# Reshaping an antibody against a DUF2513 protein

The target is a DUF2513 domain-containing protein from Pseudomonadota. The site is mostly loops, bordered by short stretches of helix and strand. Our binder is an antibody Fv, with its heavy chain (HC) and light chain (LC) each numbered sequentially.

Target sequence: MKRDWDTVRDILTKLESLPSTDHYLSLGDFELTDVSDAYAISYHMELLIEAGLVEGKMSRVLGGGPINFTATRLTWTGHEFLSL

Starting antibody: VH: DVQLQESGPSLVKPSQTLSLTCSVTGDKISVPEWSWIRKFPGNRLEYMGYVFLGELTYYNPSLKSRISITRDTSKNQYYLDLNSVTTEDTATYYCANINLDYWGQGTLVTVSA VL: DIVLTQSPATLSVTPGNSVSLSCRASQSIDDDLHWYQQKSHESPRLLIKFANLLDSGIPSRFSGSGSGTDFTLSINSVETEDFGMYFCQQNNQDPVTFGGGTKLEIK

The two are predicted to dock like this:
């Protein structure tokens, strides 16, 4: 699966809009029309956490479906990336 | 917030199919994934499985041949079917999201002749 | 399946005292361990996710620690509303499993 910059921007923008660190995003906070959208969001979130742009945790695999997550905030690097 | 309510019969006879409905309401009505969990007498919890967008399912191997979890998006409802029940299937049944941070109130189902 | 063993099965405590509840996994589950409270006739309530992250709205007297196989839920200065059942749950590997529970009761 390739990185999609519109998906990255959507994730980072939604995290920037969270009112505090007591809030979080999960798959359910995204408009999902089908399973491929869920896999795409999950894939990008995992990459963004791995790259240090997002603070959060991936849920573990449940039967091979889309990996859910709890994403709490942008990191400093994530904010800088979004401003480009 | 999301609100969940289980409904269905409270008494089912052995060998029949136990059928339950989870009705979903609230701000996130189109939440894509729902699970079923049951709590046996004696406080043992068992994760039963989930359905995701009505397309992907996961079933606990202990139940795989007996369980079906489905979705009706037109009614915003999720269904559990557990066939060939025995008295050992007596439990309180909960629906919940896949992360298990939103739970319904639960419904007690007794399997008895 | 991953077995979660909770101990003790029952903990009797006088309100105001502090307690610790143990959950041990049969193999490493990293920090994929979550704690729930369930009072009589209520649904489970998430307290702590990922071993040590307090869920929103949960009192700060609750805390969690541990990783790998040994996990602890601590309640500092137990209050009367804290009595009930406590379950740990793992989602590191399929199937999701729960511990057998610890009953916290008034001494």
């Amino acid at each position: 699966m390739k990185r999609d910059w519109d998906t990255v921007r959507d994730i980072l923008t939604k995290l920037e809009s969270l009112p505090s660190t007591d809030h979080y995003l999960s798959l359910g906070d995204f408009e999902l029309t089908d399973v491929s959208d869920a896999y795409a969001i999950s894939y990008h979130m995992e990459l963004l956490i791995e790259a240090g742009l997002v603070e959060g945790k991936m849920s573990r695999v449940l039967g091979g479906g889309p990996i859910n997550f709890t994403a709490t905030r942008l990191t400093w690097t994530g904010h800088e990336f979004l401003s480009l | 917030d999301v609100q969940l309510q289980e409904s269905g019969p409270s008494l089912v006879k052995p060998s029949q199919t136990l059928s339950l409905t989870c009705s979903v309401t609230g701000d996130k009505i189109s939440v894509p994934e729902w699970s079923w969990i049951r709590k046996f007498p004696g406080n043992r919890l068992e994760y039963m499985g989930y359905v995701f967008l009505g397309e992907l399912t996961y079933y606990n191997p202990s139940l795989k041949s007996r369980i079906s979890i489905t979705r009706d998006t037109s009614k915003n409802q999720y269904y559990l079917d557990l066939n060939s029940v025995t008295t050992e299937d007596t439990a309180t049944y909960y629906c919940a999201n896949i992360n298990l941070d939103y739970w319904g109130q639960g419904t007690l189902v007794t399997v008895s002749a | 399946d991953i077995v979660l063993t909770q101990s003790p099965a029952t903990l009797s405590v006088t309100p105001g005292n502090s307690v610790s509840l143990s959950c041990r996994a049969s193999q490493s589950i990293d920090d994929d361990l979550h704690w729930y409270q369930q009072k009589s006739h209520e649904s489970p309530r998430l307290l702590i996710k990922f071993a040590n992250l307090l869920d929103s709205g949960i009192p700060s007297r609750f805390s969690g620690s541990g990783s790998g196989t040994d996990f602890t839920l601590s309640i500092n200065s137990v209050e009367t509303e804290d009595f009930g059942m406590y379950f740990c749950q793992q989602n590191n590997q399929d199937p999701v499993t729960f511990g057998g529970g610890t009953k916290l009761e008034i001494k």

Every statement about binding here comes from a computed assessment of a modelled interface, so neither structures nor outcomes are measured. Each mutant is built on the best design so far, called the template, and compared with it.

## 1. HC S30N and LC D32Y/N91D

These replacements are predicted to boost binding greatly, and the mutant becomes the template. In CDR-L1, D32 forms a salt bridge with target R60. The tyrosine gives up that charge pairing but lies against target K57, S59 and R60 and hydrogen bonds to the M58 backbone. An aromatic ring plausibly suits the long aliphatic stems of lysine and arginine.

In CDR-L3, position 91 goes from grazing the target to resting on its V61, while HC 30 makes no lasting contact as either residue. The tyrosine is an appealing explanation, but the three changes share the credit.

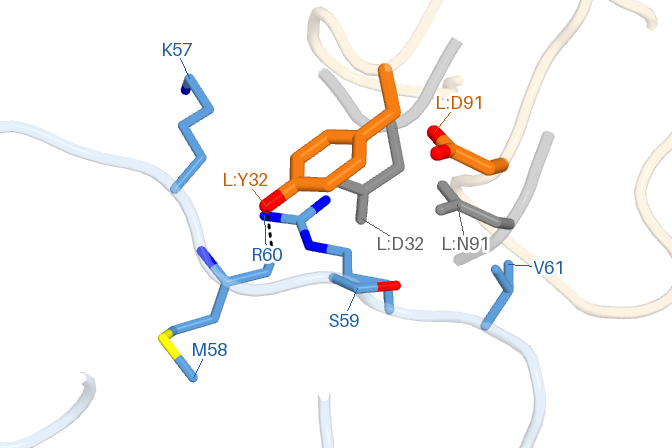
LC D32Y/N91D beside target K57 to V61, with old side chains in gray, new ones in orange and target residues in blue. These views use one predicted model apiece and draw its polar contacts as dashes; some don't hold up in repeat predictions, and the text doesn't count them.

## 2. HC Y50K/F52L and LC D31Y/Y32G

Predicted affinity falls sharply. In the template's CDR-H2, Y50 holds target L62 and F52 nestles among target L27, L32, A38 and P66. In CDR-L1, D31 pairs with target K57, next to the Y32 contacts. The mutant cannot be placed reliably, so its contacts are unknown, but removing three interface rings and a salt bridge together is probably too much.

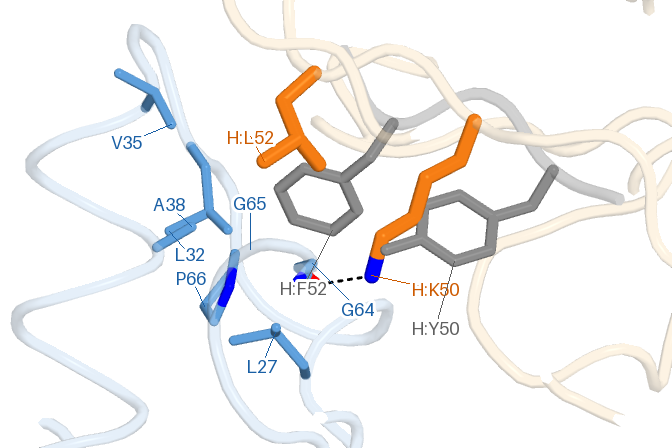
HC Y50K/F52L with target L27, L32, V35, A38 and G64 to P66.

## 3. HC E33N/Y50K and LC N92W

This is a poorer predicted binder. Lysine at HC 50 loses the tyrosine's packing and backbone hydrogen bond with target L62, and only brushes G64. A charged tip seems an awkward partner for leucine. In CDR-L3, W92 leans on target R60 and bonds to it through its own backbone, but the LC D30 salt bridge to R60 disappears. HC 33 has little contact before or after.

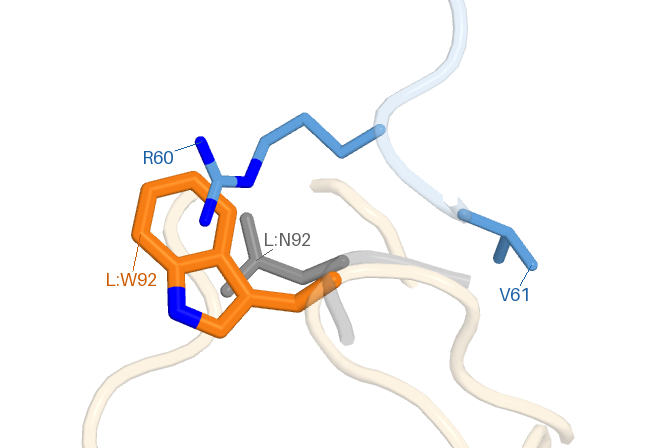
LC N92W next to target R60 and V61.

## 4. LC Y32R

On its own, this replacement is expected to reduce affinity. The tyrosine's contacts along target K57 to R60 vanish, and the antibody adopts a different pose, with the arginine hydrogen bonded to the target V61 backbone. A positive charge is probably unwelcome beside K57 and R60.

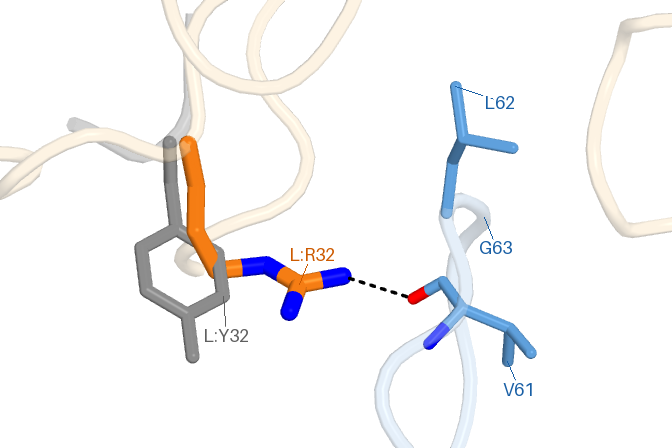
LC Y32R with target V61, L62 and G63, the old binder laid onto the new pose.

## 5. HC I29T

Predicted binding is essentially unchanged, so the template stays. Neither side chain at this CDR-H1 position keeps in touch with the target. Nearby, HC P32 gains contact with target L32 and HC E33 bonds to the target G28 backbone, without evident benefit.

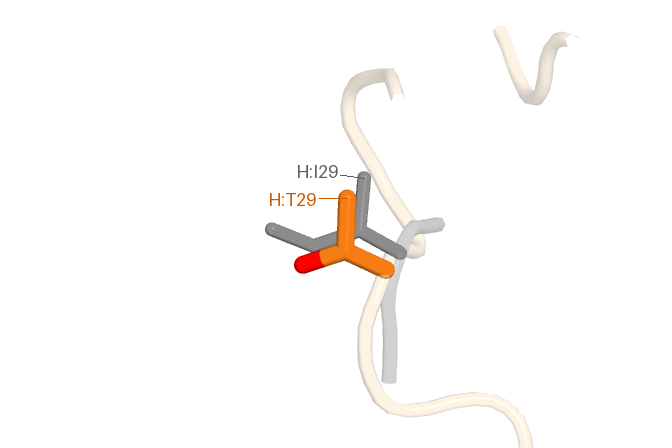
HC I29T, with no target residue close enough to draw.

## 6. HC Y58R/D101G and LC S56K

Predicted affinity holds about level, and none of the three is kept. In CDR-H2, R58 trades the tyrosine's packing against target L62 for a bond to its backbone and contact with G63. In CDR-H3, G101 gives up a hydrogen bond to target Y24, while position 56 in CDR-L2 moves from target D22 to H23. Gains and losses may simply cancel.

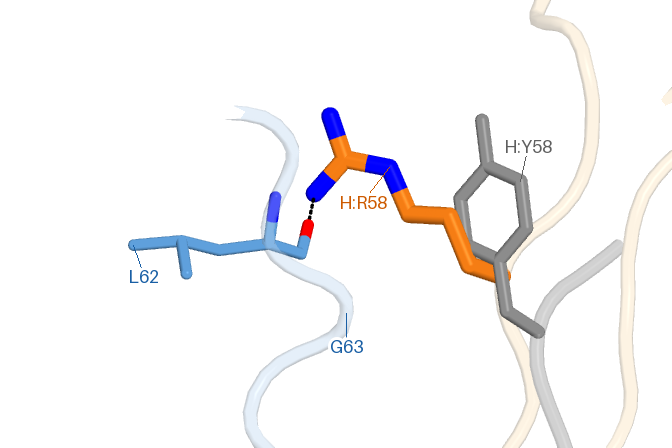
HC Y58R beside target L62 and G63.

## 7. HC E33N and LC D30T/K49M/F50D

Predicted binding is much weaker. T30 in CDR-L1 cannot keep the aspartate's salt bridge to target R60. In CDR-L2, D50 still touches target K57 but loses the phenylalanine's contact with T70. Framework M49 meets target Y24 and T70 just as the lysine does, and HC N33 stays clear of the target. The lost charge pair and ring are likely culprits, though HC contacts with target L62 also slip.

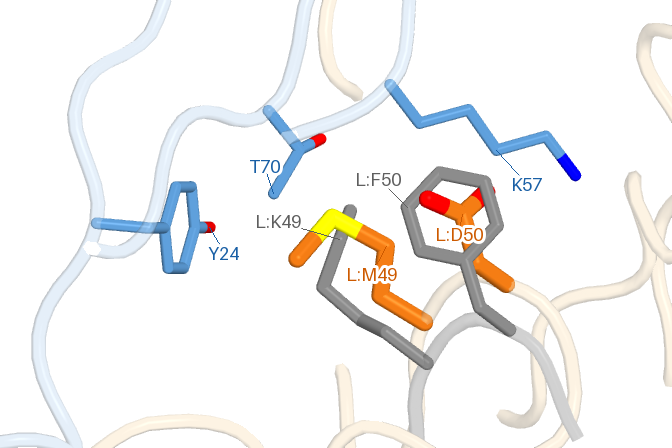
LC K49M/F50D with target Y24, K57 and T70.

## 8. HC L53F and LC Y32S/S56H

The combination is predicted to diminish binding. In CDR-H2, F53 keeps the leucine's contacts with target L32, D34 and V35 and adds T33, while LC 56 shifts from target D22 to H23. The small LC S32, however, makes none of the tyrosine's contacts, and the LC D30 bridge to target R60 goes too. Those losses may outweigh anything the phenylalanine offers.

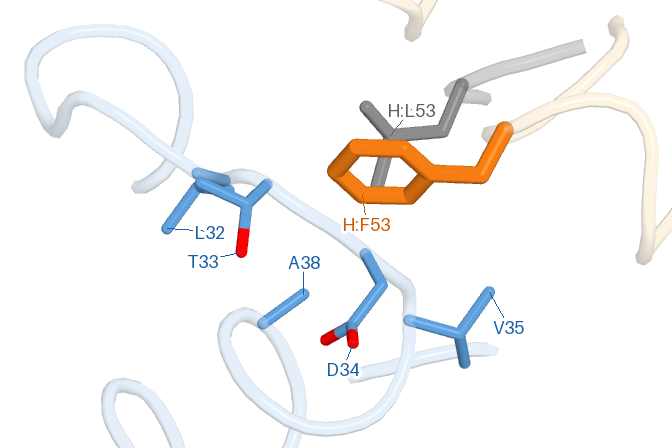
HC L53F against target L32 to V35 and A38.

## 9. HC E33S/Y50M/F52D/I98E

This is a better predicted binder, and it takes over as the template. In CDR-H3, position 98 exchanges packing against target L62 for a glutamate hydrogen bond to the target G28 backbone. M50 keeps a nonpolar contact with L62, though without the tyrosine's hydrogen bond, and S33 is out of reach.

Surprisingly, D52 abandons the phenylalanine's hydrophobic patch and only skims target G65 and P66. HC P32 now touches target L27 and L32, perhaps compensating. No replacement can be credited alone, but the ring at HC 52 is dispensable in this setting.

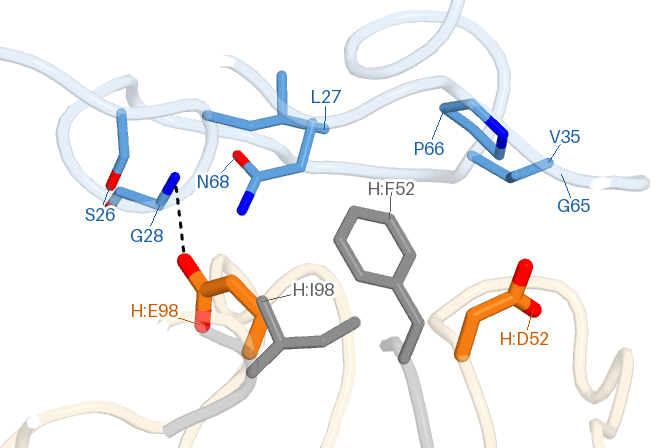
HC F52D/I98E with target S26 to G28, V35, G65, P66 and N68.

## 10. HC G54A/D101S and LC D91P

Here predicted affinity drops steeply. A54 in CDR-H2 makes closer contact with target V35, but HC S101 loses the hydrogen bond to target Y24, and LC P91 retreats from target V61. HC Y47 and M50 also let go of target L62. Since mutant 6 tolerates losing the Y24 bond, a proline-induced distortion of CDR-L3 is a plausible suspect.

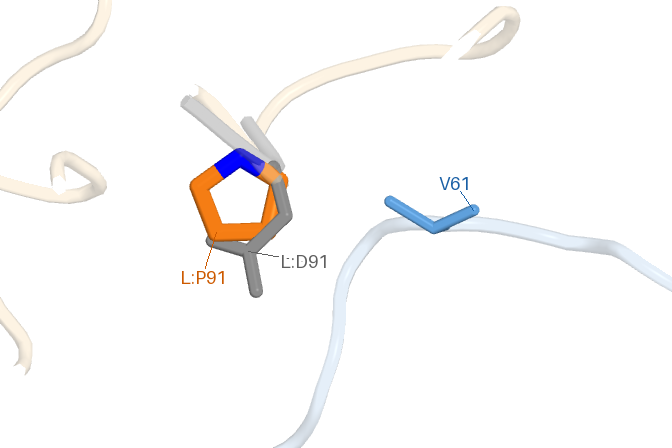
LC D91P beside target V61.

## 11. HC N99E and LC D31W/L53S/N92Y

The result is a far poorer predicted binder, with no trustworthy model of the complex. In the template, N99 in CDR-H3 hydrogen bonds to target S26 and N68, LC D31 pairs with target K57, and LC N92 bonds to target R60. LC L53 only grazes target T72. Replacing so many polar partners with larger side chains may explain the decline.

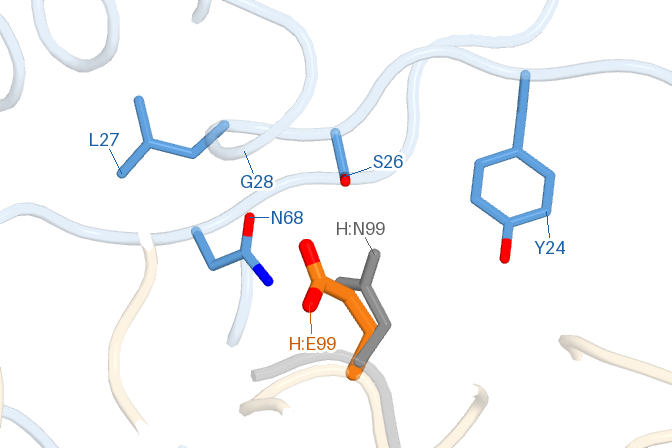
HC N99E with target Y24, S26 to G28 and N68, the mutant laid onto the earlier pose.

## 12. HC I29L/N30F and LC D30V

These changes are expected to reduce affinity substantially. The CDR-H1 pair adds no contact: HC 29 stays off the target and HC 30 still just brushes target L32. LC V30 loses the salt bridge to target R60, and LC Y32 loses its hydrogen bond to the same arginine. As in mutant 7, the acid at LC 30 appears to be missed.

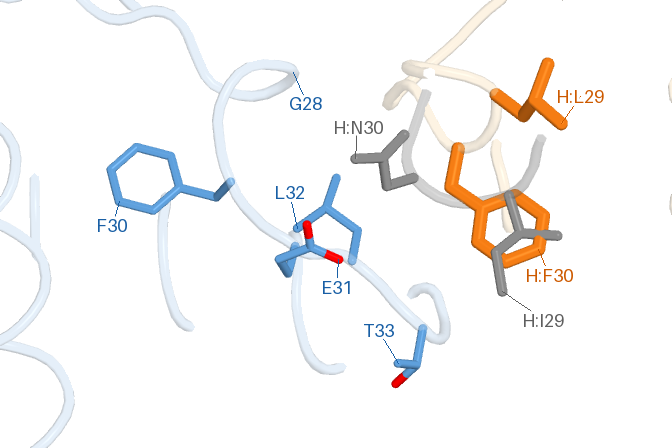
HC I29L/N30F near target G28 and F30 to T33.

## 13. HC L56T/N99L and LC D91Y

Binding is predicted to diminish greatly. HC L99 still touches target N68 but cannot reproduce the asparagine's hydrogen bonds to it and S26. HC E98 switches from the target G28 backbone to N68. In CDR-H2, T56 loses the leucine's contact with target G64, while LC Y91 meets target S59 in place of V61. A greasy residue at the polar HC 99 site may be part of the cost.

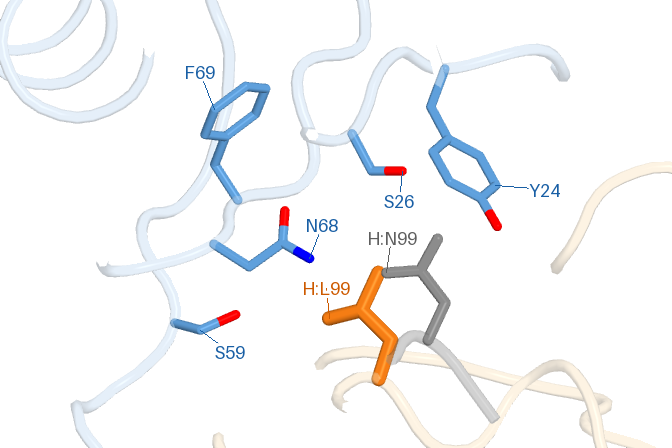
HC N99L with target Y24, S26, S59, N68 and F69.

## 14. HC N30T and LC D31E/Y32F

Although the replacements are conservative, predicted binding is far weaker. LC E31 preserves the salt bridge to target K57, and HC 30 remains marginal. LC F32 touches target S59 and R60, but loses K57 and the tyrosine's hydrogen bonds to R60 and the M58 backbone. This suggests that the hydroxyl matters, though it is not tested alone.

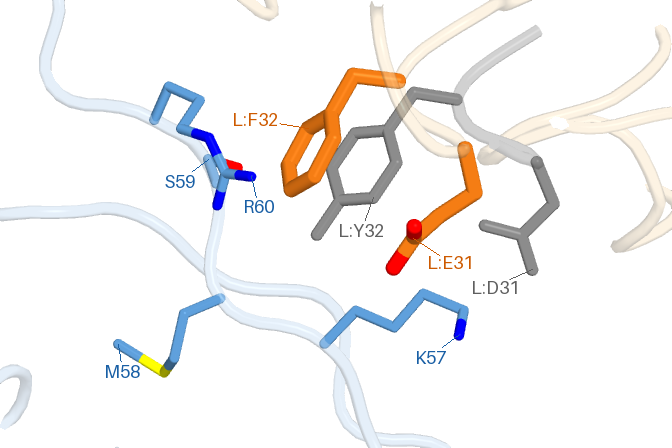
LC D31E/Y32F along target K57 to R60.

## 15. HC G54K and LC Y32R/D94P

Predicted affinity falls a long way, and the binding pose is too uncertain to read. LC Y32R, already unfavorable alone, removes the ring beside target K57 and R60. In CDR-L3, proline replaces an aspartate that touches target V61 and bonds to the L62 backbone. HC K54 adds bulk where glycine just clears target V35. Any of these could contribute.

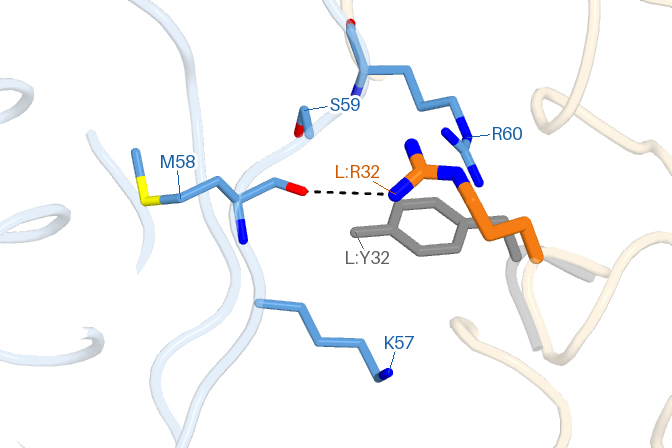
LC Y32R with target K57 to R60.

## 16. HC W34V

This single replacement is expected to enhance affinity, and the mutant is the new template. Neither tryptophan nor valine makes a lasting target contact. Elsewhere in CDR-H1, however, I29 now rests against target E31 and N30 hydrogen bonds to the target T33 backbone. The smaller side chain probably lets the loop settle closer to the target.

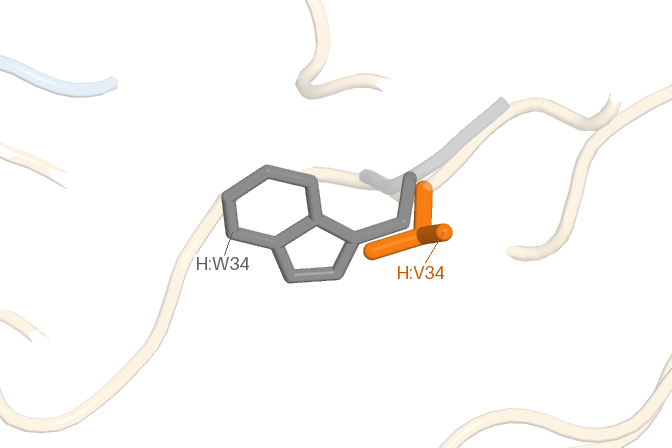
HC W34V, with no target residue near enough to show.

## 17. HC Y58H and LC D55F/N92G

Predicted binding is weaker. HC H58 touches target G63 where the tyrosine meets L62. In CDR-L2, F55 exchanges a hydrogen bond to target Y24 for packing. LC G92 loses its bond to target R60, as does LC Y32. The polar network around R60 and the cover over L62 both thin out, which may account for the result.

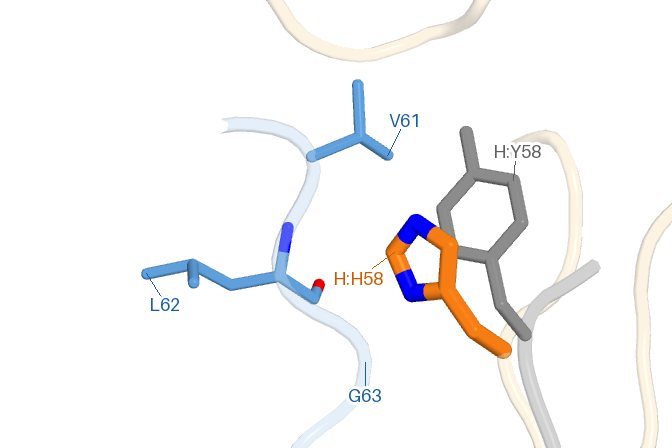
HC Y58H beside target V61, L62 and G63.

## 18. LC D94F

This change alone is predicted to diminish binding severely. The aspartate lies against target V61 and hydrogen bonds to the L62 backbone, whereas phenylalanine hardly reaches V61 and cannot make that bond. Framework HC Y47 also loses L62. Despite its hydrophobic side chains, this target loop seems to need a polar partner for its backbone.

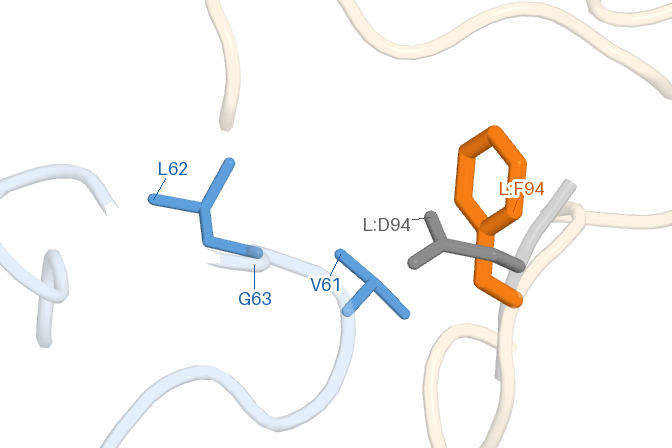
LC D94F with target V61, L62 and G63.

## The best design

Mutant 16 is the best overall, with a confidently modelled interface and much stronger predicted binding than the starting antibody. It carries HC S30N/E33S/W34V/Y50M/F52D/I98E and LC D32Y/N91D.

Final sequence: VH: DVQLQESGPSLVKPSQTLSLTCSVTGDKINVPSVSWIRKFPGNRLEYMGMVDLGELTYYNPSLKSRISITRDTSKNQYYLDLNSVTTEDTATYYCANENLDYWGQGTLVTVSA VL: DIVLTQSPATLSVTPGNSVSLSCRASQSIDDYLHWYQQKSHESPRLLIKFANLLDSGIPSRFSGSGSGTDFTLSINSVETEDFGMYFCQQDNQDPVTFGGGTKLEIK

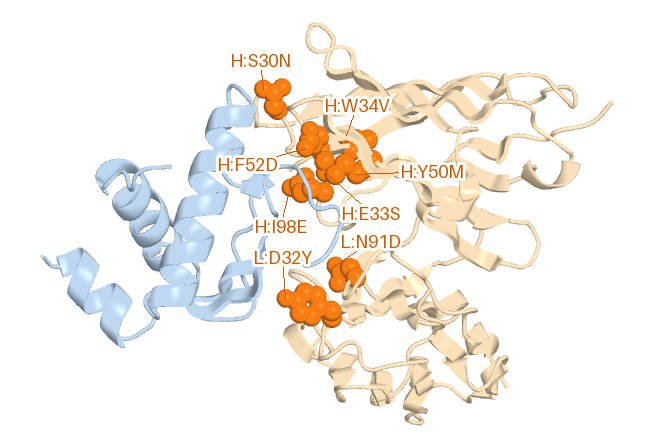
The final complex, with the target in pale blue, the antibody in pale orange and side chains that differ from the start as orange spheres.

## What this target wants

Around target K57 and R60, the predictions favor a tyrosine at LC 32, acids at LC 30 and 31, and a hydrogen-bonding asparagine at LC 92. At target V61 and L62, they favor aspartates at LC 91 and 94, with nonpolar cover from HC Y47, M50 and Y58.

Across the rest of the site, the best model has HC E98 bonding to the target G28 backbone, HC N99 to target S26 and N68, and HC P32 and L53 against target L32. Valine is preferred to tryptophan at HC 34, apparently because it helps CDR-H1 reach target E31 to T33.

The clearest things to avoid, each tested alone, are arginine at LC 32 and phenylalanine at LC 94. On the less direct evidence of combined replacements, the predictions also disfavor lysine at HC 50, shrinking LC 32 or removing its hydroxyl, neutralizing LC 30, and trading polar contacts for hydrophobic bulk.